A nanobody against a SnoaL-like protein

A lone methionine, the only sulfur-bearing residue of the site, lies in a helical part of the target, a SnoaL-like domain-containing protein from Paenibacillaceae. The rest of the site takes in further helical residues, a stretch of strand and a loop. All structures and binding changes here are computed, and none has been confirmed by measurement.

Target: MMSREMKDMIDSYVQAYNTFDIEGMMSFLHDDITFRNIAGGEITTQTQGIQQFRELAQQSAAMFAVRCQTITGYNMSDNCIEVGITYTGTFAVDLPNGYKSGERLELTGTSKFKIADDKIILIEDYS

Starting nanobody: EVQLVESGGGVVQPGGSLRLSCVASRISRPLIAVAWYRQTPGNQRDWLATILVTGLSNYADSVKGRFTVSRDNAKNTVYLQMNSLRPEDTALYYCRDALGKYWGQGTLVTVSS

This is the structural model for those sequences.
Amino acid sequence: MMSREMKDMIDSYVQAYNTFDIEGMMSFLHDDITFRNIAGGEITTQTQGIQQFRELAQQSAAMFAVRCQTITGYNMSDNCIEVGITYTGTFAVDLPNGYKSGERLELTGTSKFKIADDKIILIEDYS
Amino acid sequence: EVQLVESGGGVVQPGGSLRLSCVASRISRPLIAVAWYRQTPGNQRDWLATILVTGLSNYADSVKGRFTVSRDNAKNTVYLQMNSLRPEDTALYYCRDALGKYWGQGTLVTVSS
């Protein structure tokens, strides 16, 4: 897949994320997608396969009234694209965890995507 | 500053079960995500499972079907139920705030005949 096509795919995936379009996000994913969240050099969660990732994405989306990933840069190689990400979010409702509606979350990090069969097959979020 | 304390480790025979606890203190709200790890001497920590504040959980393939993570948000406690234990499960077990940098001290599990 060409670098322009990979960039367009990642941009569209992030747009679906930002608009709470869960099935739009899934449409870019390989059925065998691996997702990892890595914080401080350690895996903090991992899913395997599109069904587990859908469940995680649904739970995550339900926590926010507003969320926005902004891509701050791209680094592309063969079938791999890494992006700088700033993330902002505002919690949707009072959660049983003590978070209050309107409380903000701000994070920065990078995301790594790998492409196979014209689909995203790996997402790793680093923070 | 968050403080995490693991407990429930001990010596158990192969095939046995143990339930580990991870208690969080000095927090104003339950942690959004808690992860369990284990470590043997000279090796990297291995991720085992993560549970969200909502109860959604995910597991490493090596423990899927034998280990179950759960939580009691009123007690700020996360549990790791370990069943069908094997000698290779012998390790120091840690919990961690998955969105932050706070680790527990670890609790030792020894599986031996």
């Amino acid at each position: 897949m060409m670098s322009r096509e990979m960039k367009d795919m990642i941009d569209s995936y992030v747009q679906a994320y930002n608009t709470f379009d869960i099935e739009g996000m899934m449409s870019f994913l390989h059925d065998d997608i691996t997702f990892r969240n890595i914080a401080g050099g350690e895996i903090t969660t991992q899913t395997q396969g599109i069904q587990q990732f859908r469940e995680l994405a649904q739970q995550s989306a339900a926590m926010f009234a507003v969320r926005c990933q902004t891509i701050t840069g791209y680094n592309m190689s063969d079938n791999c694209i890494e992006v700088g990400i700033t993330y902002t979010g505002t919690f949707a409702v009072d959660l049983p965890n003590g978070y209050k509606s309107g409380e903000r979350l701000e994070l920065t990090g990078t995301s790594k995507f790998k492409i196979a069969d014209d689909k995203i097959i790996l997402i790793e979020d680093y923070s | 500053e968050v403080q995490l304390v693991e407990s429930g480790g001990g010596v158990v025979q192969p095939g046995g079960s143990l339930r580990l606890s991870c208690v969080a203190s000095r927090i104003s709200r339950p942690l959004i995500a808690v992860a369990w790890y284990r470590q043997t001497p000279g090796n990297q920590r291995d991720w085992l499972a993560t549970i969200l504040v909502t109860g959604l959980s995910n597991y490493a393939d090596s423990v899927k079907g034998r280990f179950t993570v759960s939580r009691d948000n009123a007690k700020n406690t996360v549990y790791l139920q370990m069943n069908s234990l094997r000698p290779e499960d012998t390790a120091l077990y840690y919990c961690r705030d998955a969105l932050g940098k706070y680790w527990g001290q670890g609790t030792l599990v020894t599986v031996s005949s």

Residues are numbered sequentially along each chain, not by an antibody scheme. Every substitution is in the binder, and each mutant is compared with the template, the best design so far.

1. Q: State whether I32V+L56N is predicted to be favourable or unfavourable for binding. A: Strongly unfavourable. In the template, binder I32 in CDR1 rests on target Y99, and binder L56 in CDR2 lies against the target's helical E55, L56 and Q59. The mutant cannot be placed reliably on the target. Trimming one hydrophobic side chain and making the other polar may weaken both patches, though their shares cannot be separated.

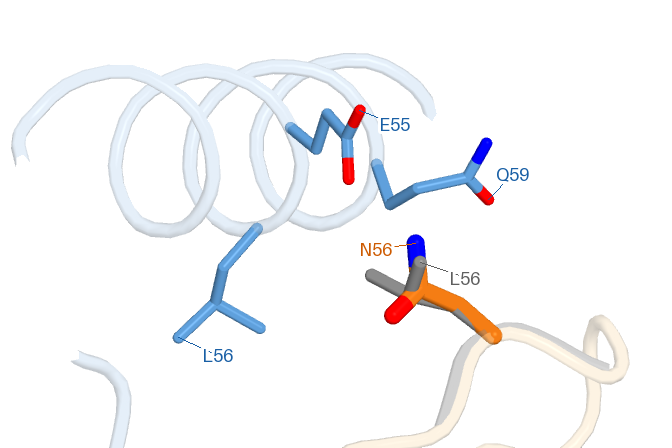
L56N overlaid on the template's pose beside target E55, L56 and Q59, with the old side chain gray, the new one orange and target residues blue. In every panel, a dashed line is a polar contact in that particular model; the text counts only contacts that most of the models share.

2. Q: Determine whether predicted binding rises after L99I. A: No, it falls. Neither isomer at this CDR3 position holds a lasting contact with the target. Elsewhere, binder R29, V53 and R96 gain packing on target N97, P96 and E42 respectively, so the contacts do not explain the loss. Branching closer to the backbone may suit the loop less well.

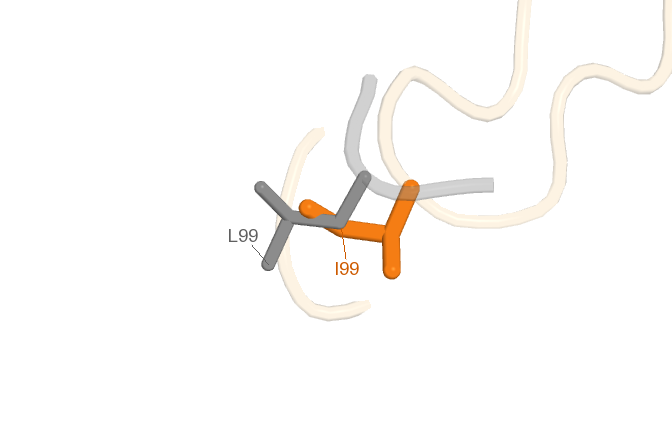
L99I, with no target residue near enough to draw.

3. Q: Is L56Y+N58T predicted to bind more strongly than the template? A: Yes, more strongly, and it becomes the new template. In CDR2, binder Y56 keeps the leucine's packing on target E55, L56 and Q59 and adds a hydrogen bond to the backbone of target Q52. Binder N58 only grazed the target, whereas T58 hydrogen-bonds to the backbone of target Q46. Either substitution, or both, could supply the gain.

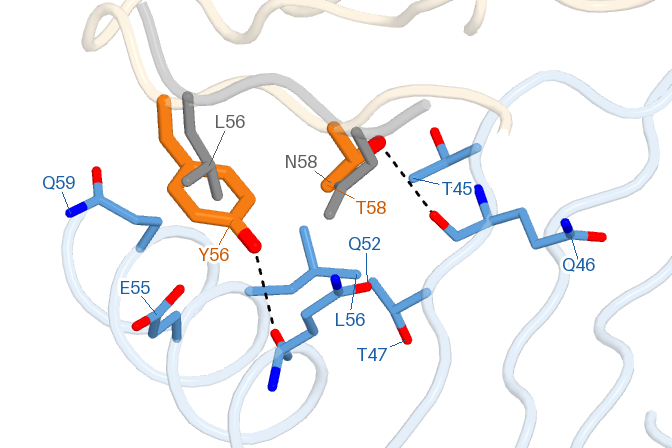
L56Y+N58T among target T45, Q46, T47, Q52, E55, L56 and Q59.

4. Q: Is modelled binding enhanced by R29K? A: No, it is essentially unaltered, and arginine stays. The CDR1 lysine keeps the arginine's salt bridge to target E103 and packs against target Y99 and E103, while binder L52 picks up target M63. Either long, positive side chain seems able to serve here.

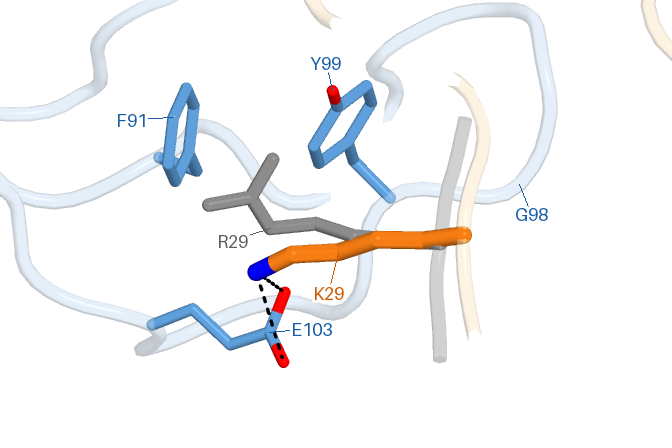
R29K near target F91, G98, Y99 and E103.

5. Q: State whether I32G is predicted to help or hinder binding. A: It hinders. In this template, binder I32 nestles against target M63, F91 and Y99, while glycine merely brushes target N97. Binder W47 also loses its packing on target T44, although binder R96 gains some on target E42. Removing the side chain probably leaves a hydrophobic patch uncovered and may loosen CDR1.

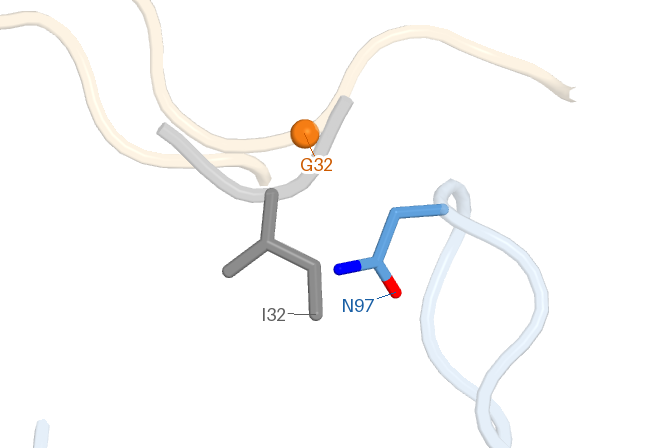
I32G near target N97, with the template overlaid on the mutant's pose.

6. Q: Determine whether predicted binding rises after A33I+L99I. A: No, it falls. Position 33 in CDR1 has no stable target contact with either side chain, and binder I99 only skims target L105. Binder P30, Y37 and T50 gain packing, but binder Y56 loses its hydrogen bond to target Q52. Since L99I was already unfavourable alone in the earlier template, the effect of A33I is unclear.

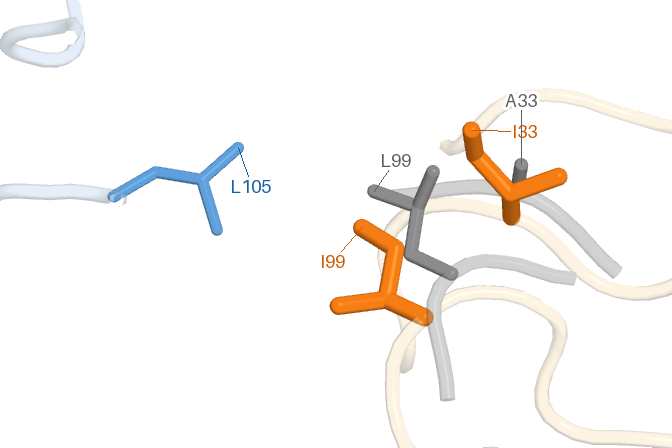
A33I+L99I, with target L105.

7. Q: Is R96I expected to be a stronger binder than the template? A: No, much weaker. Binder R96 in CDR3 hydrogen-bonds to the backbone of target A39. Isoleucine is shorter and has no side-chain donor. It makes no lasting contact, and the nanobody adopts a different pose, which suggests that the arginine helps fix the binder's position on the strand.

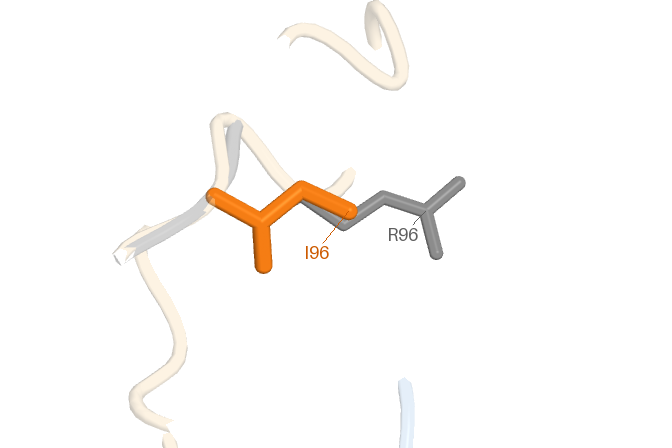
R96I, with the template overlaid on the mutant's pose and no target residue close enough to show.

8. Q: Is modelled binding enhanced by Y56F? A: No, it is about the same, and tyrosine stays. Phenylalanine gives up the hydrogen bond to the backbone of target Q52 but still covers target E55, L56 and Q59. This substitution isolates the hydroxyl, which appears to add little. What the position contributes probably comes from the ring lying against the helix.

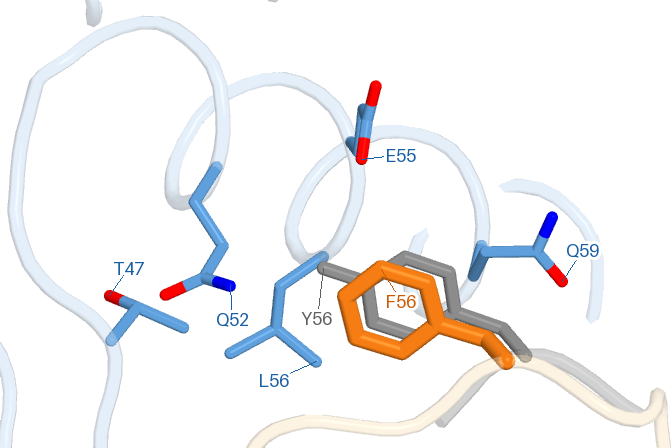
Y56F beside target T47, Q52, E55, L56 and Q59.

9. Q: State whether Y56A+A98S is predicted to be favourable or unfavourable. A: Strongly unfavourable. No dependable pose emerges. Alanine removes the binder's ring from target E55, L56 and Q59, and serine puts a hydroxyl where binder A98 in CDR3 packed on target T44. Losing the ring is a plausible cause, but the serine may also contribute.

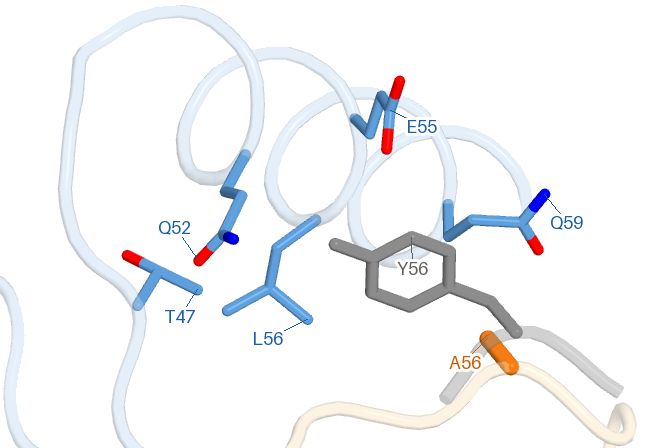
Y56A beside target T47, Q52, E55, L56 and Q59.

10. Q: Determine whether predicted binding rises after P30G+G100R. A: No, it falls. Binder P30 in CDR1 grazes target G98, and the glycine grazes target N97 and Y99 instead. Position 100 in CDR3 has no stable contact before or after. Binder V53 and N73 gain packing on the target's loop, so lost contacts are not the explanation. Both substitutions alter backbone freedom, which could disturb the binder's loops.

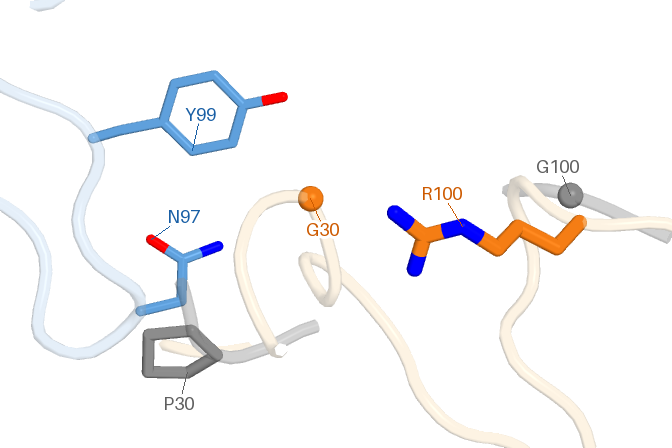
P30G+G100R with target N97 and Y99, the template overlaid on the mutant's pose.

11. Q: Is T50D predicted to bind more strongly than the template? A: No, far more weakly. Binder T50 in CDR2 hydrogen-bonds to the backbone of target T44, and with aspartate the complex has no trustworthy pose. A carboxylate is costly to bury and, unlike a hydroxyl, normally cannot donate a hydrogen bond, so it is probably a poor fit against this strand.

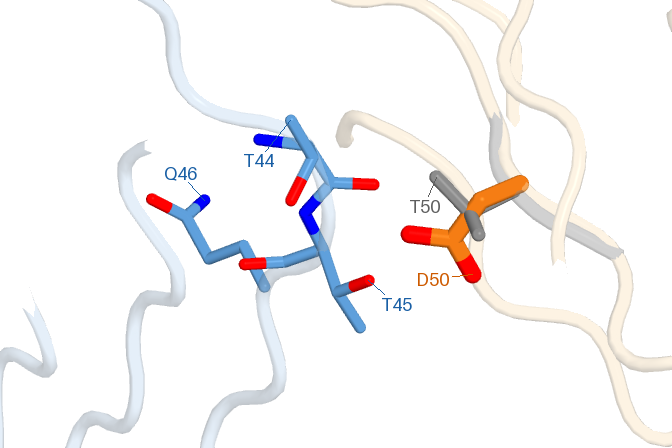
T50D overlaid on the template's pose, beside target T44, T45 and Q46.

12. Q: Is modelled binding enhanced by P30E+T54G? A: No, it is greatly diminished. Binder E30 packs on target P96 and N97, where the proline made only a glancing contact with target G98. In CDR2, however, binder T54 hydrogen-bonded to target Q59 and packed on target M63, and glycine keeps only a faint touch on Q59. That loss could account for the drop, as could losing the proline's rigidity or adding a negative charge.

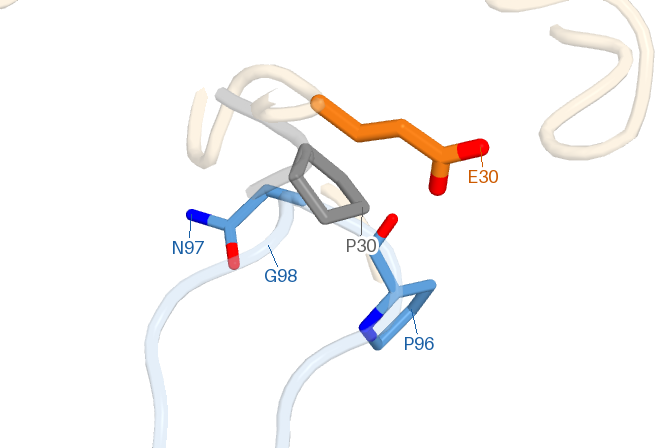
P30E near target P96, N97 and G98.

13. Q: State whether K101N is predicted to be favourable or unfavourable. A: Favourable, and the mutant becomes the template. Neither lysine nor asparagine at this CDR3 position stays in contact with the target, so the contacts offer no explanation. An indirect effect on loop shape or charge is possible.

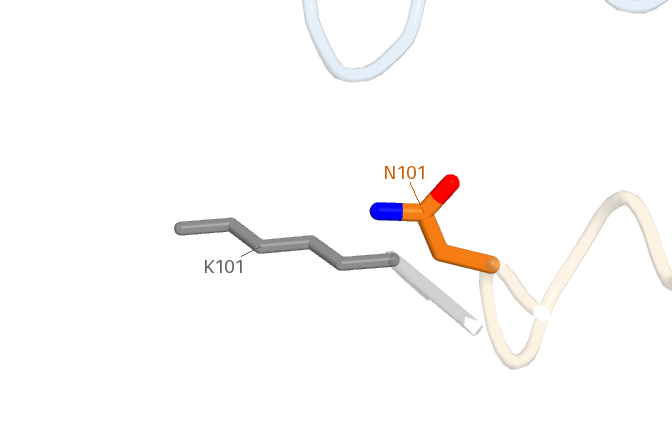
K101N, with no target residue within drawing range.

14. Q: Determine whether predicted binding rises after P30G. A: No, it falls. Binder P30 only brushes target P96 in this template. The glycine's backbone hydrogen-bonds with target N97, and binder T50 and V53 gain packing, yet these additions bring no net benefit. Proline may matter because it holds CDR1 in shape, an idea consistent with the losses in both double mutants that replace it.

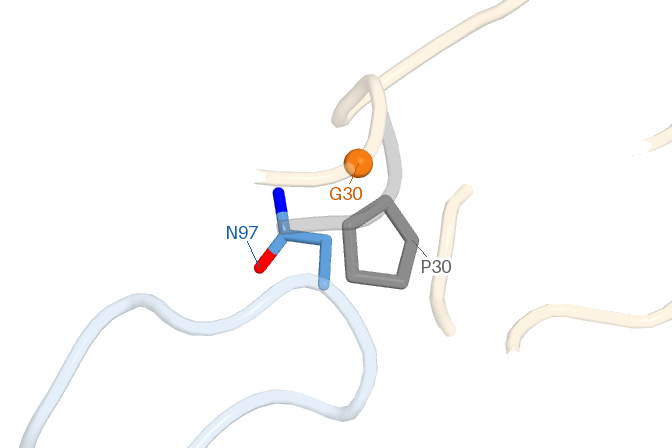
P30G beside target N97, with the template overlaid on the mutant's pose.

15. Q: Is R29Q+L31F expected to be a stronger binder than the template? A: No, much weaker. In this template, binder R29 packs on target D94 and forms its salt bridge there. Neutral glutamine only grazes target N97, as does binder F31, whose leucine predecessor grazed target P96. New packing by binder T50 and T54 does not compensate. Given that lysine was tolerated, losing the positive charge is a likely cause, but L31F is not tested alone.

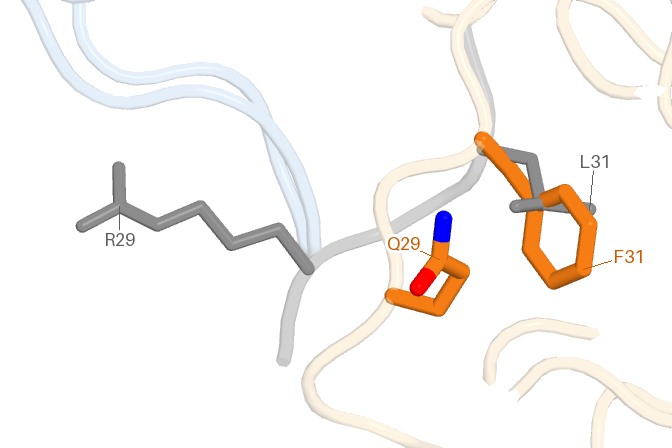
R29Q+L31F, with the template overlaid on the mutant's pose and no target residue near enough to draw.

16. Q: Is modelled binding enhanced by A98I? A: No, it is diminished. Both side chains pack on target T44. With isoleucine, binder I32 and L99 reach target F91, but the binder's framework residues Y37 and W103 lose their packing on target I43 and E42 respectively. The extra bulk may lever the framework away from the strand.

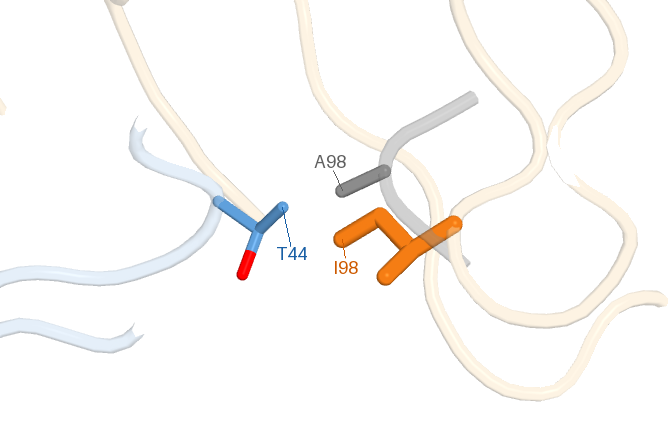
A98I against target T44.

17. Q: State whether G100R is predicted to help or hinder binding. A: It hinders. Neither glycine nor arginine keeps a target contact here. The backbones of binder P30 and I32 gain hydrogen bonds to target Y99, and I32 gains packing on target F91, which leaves the loss unexplained. CDR3 may need a backbone shape that glycine adopts most easily.

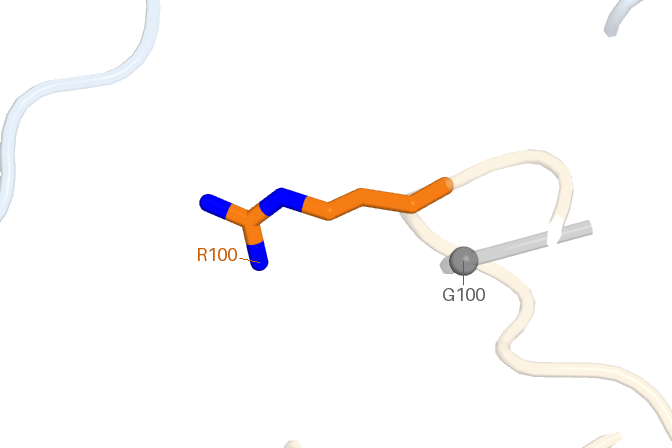
G100R, with no target residue close enough to show.

The best design overall carries L56Y+N58T+K101N. It is predicted to bind far better than the starting nanobody, and its interface is modelled with confidence.

Final nanobody: EVQLVESGGGVVQPGGSLRLSCVASRISRPLIAVAWYRQTPGNQRDWLATILVTGYSTYADSVKGRFTVSRDNAKNTVYLQMNSLRPEDTALYYCRDALGNYWGQGTLVTVSS

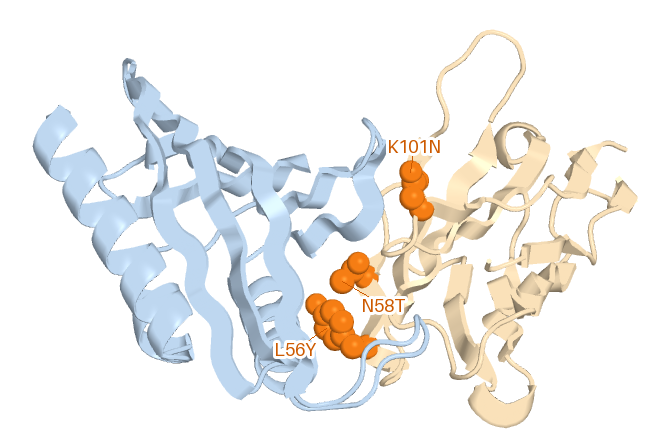
The whole final complex, with the target pale blue, the binder pale orange and the side chains that differ from the start as orange spheres.

Along the target's strand, the predictions favour side chains that hydrogen-bond to its backbone: binder R96 to target A39, Y37 to I43, T50 to T44 and T58 to Q46. R96 and T50 have the most direct support, since isoleucine and aspartate, respectively, are very costly there. Binder A98 fits target T44 better than bulky isoleucine does. In the binder's framework, W47 covers target I43 through Q46, while R45 forms a salt bridge with target E42 and W103 packs on it, though no framework position is varied.

At the target's helical face, the predictions favour an aromatic ring at binder position 56, with or without a hydroxyl, and the retention of binder T54, which hydrogen-bonds to target Q59. In CDR1 they favour a substantial hydrophobic side chain at 32, against target M63 and L95, and a positive one at 29, whose partner is target D94 in the final model and E103 in earlier ones.

Binder P30, L99, G100 and N101 are each preferred to the alternatives tried despite little or no contact. The predictions argue against glycine at 30 or 32 and, less conclusively because the evidence comes from double mutants, against shrinking 54 or 56 or neutralising 29. Added contacts are not enough on their own, as several mutants gain them and are still predicted to bind more weakly.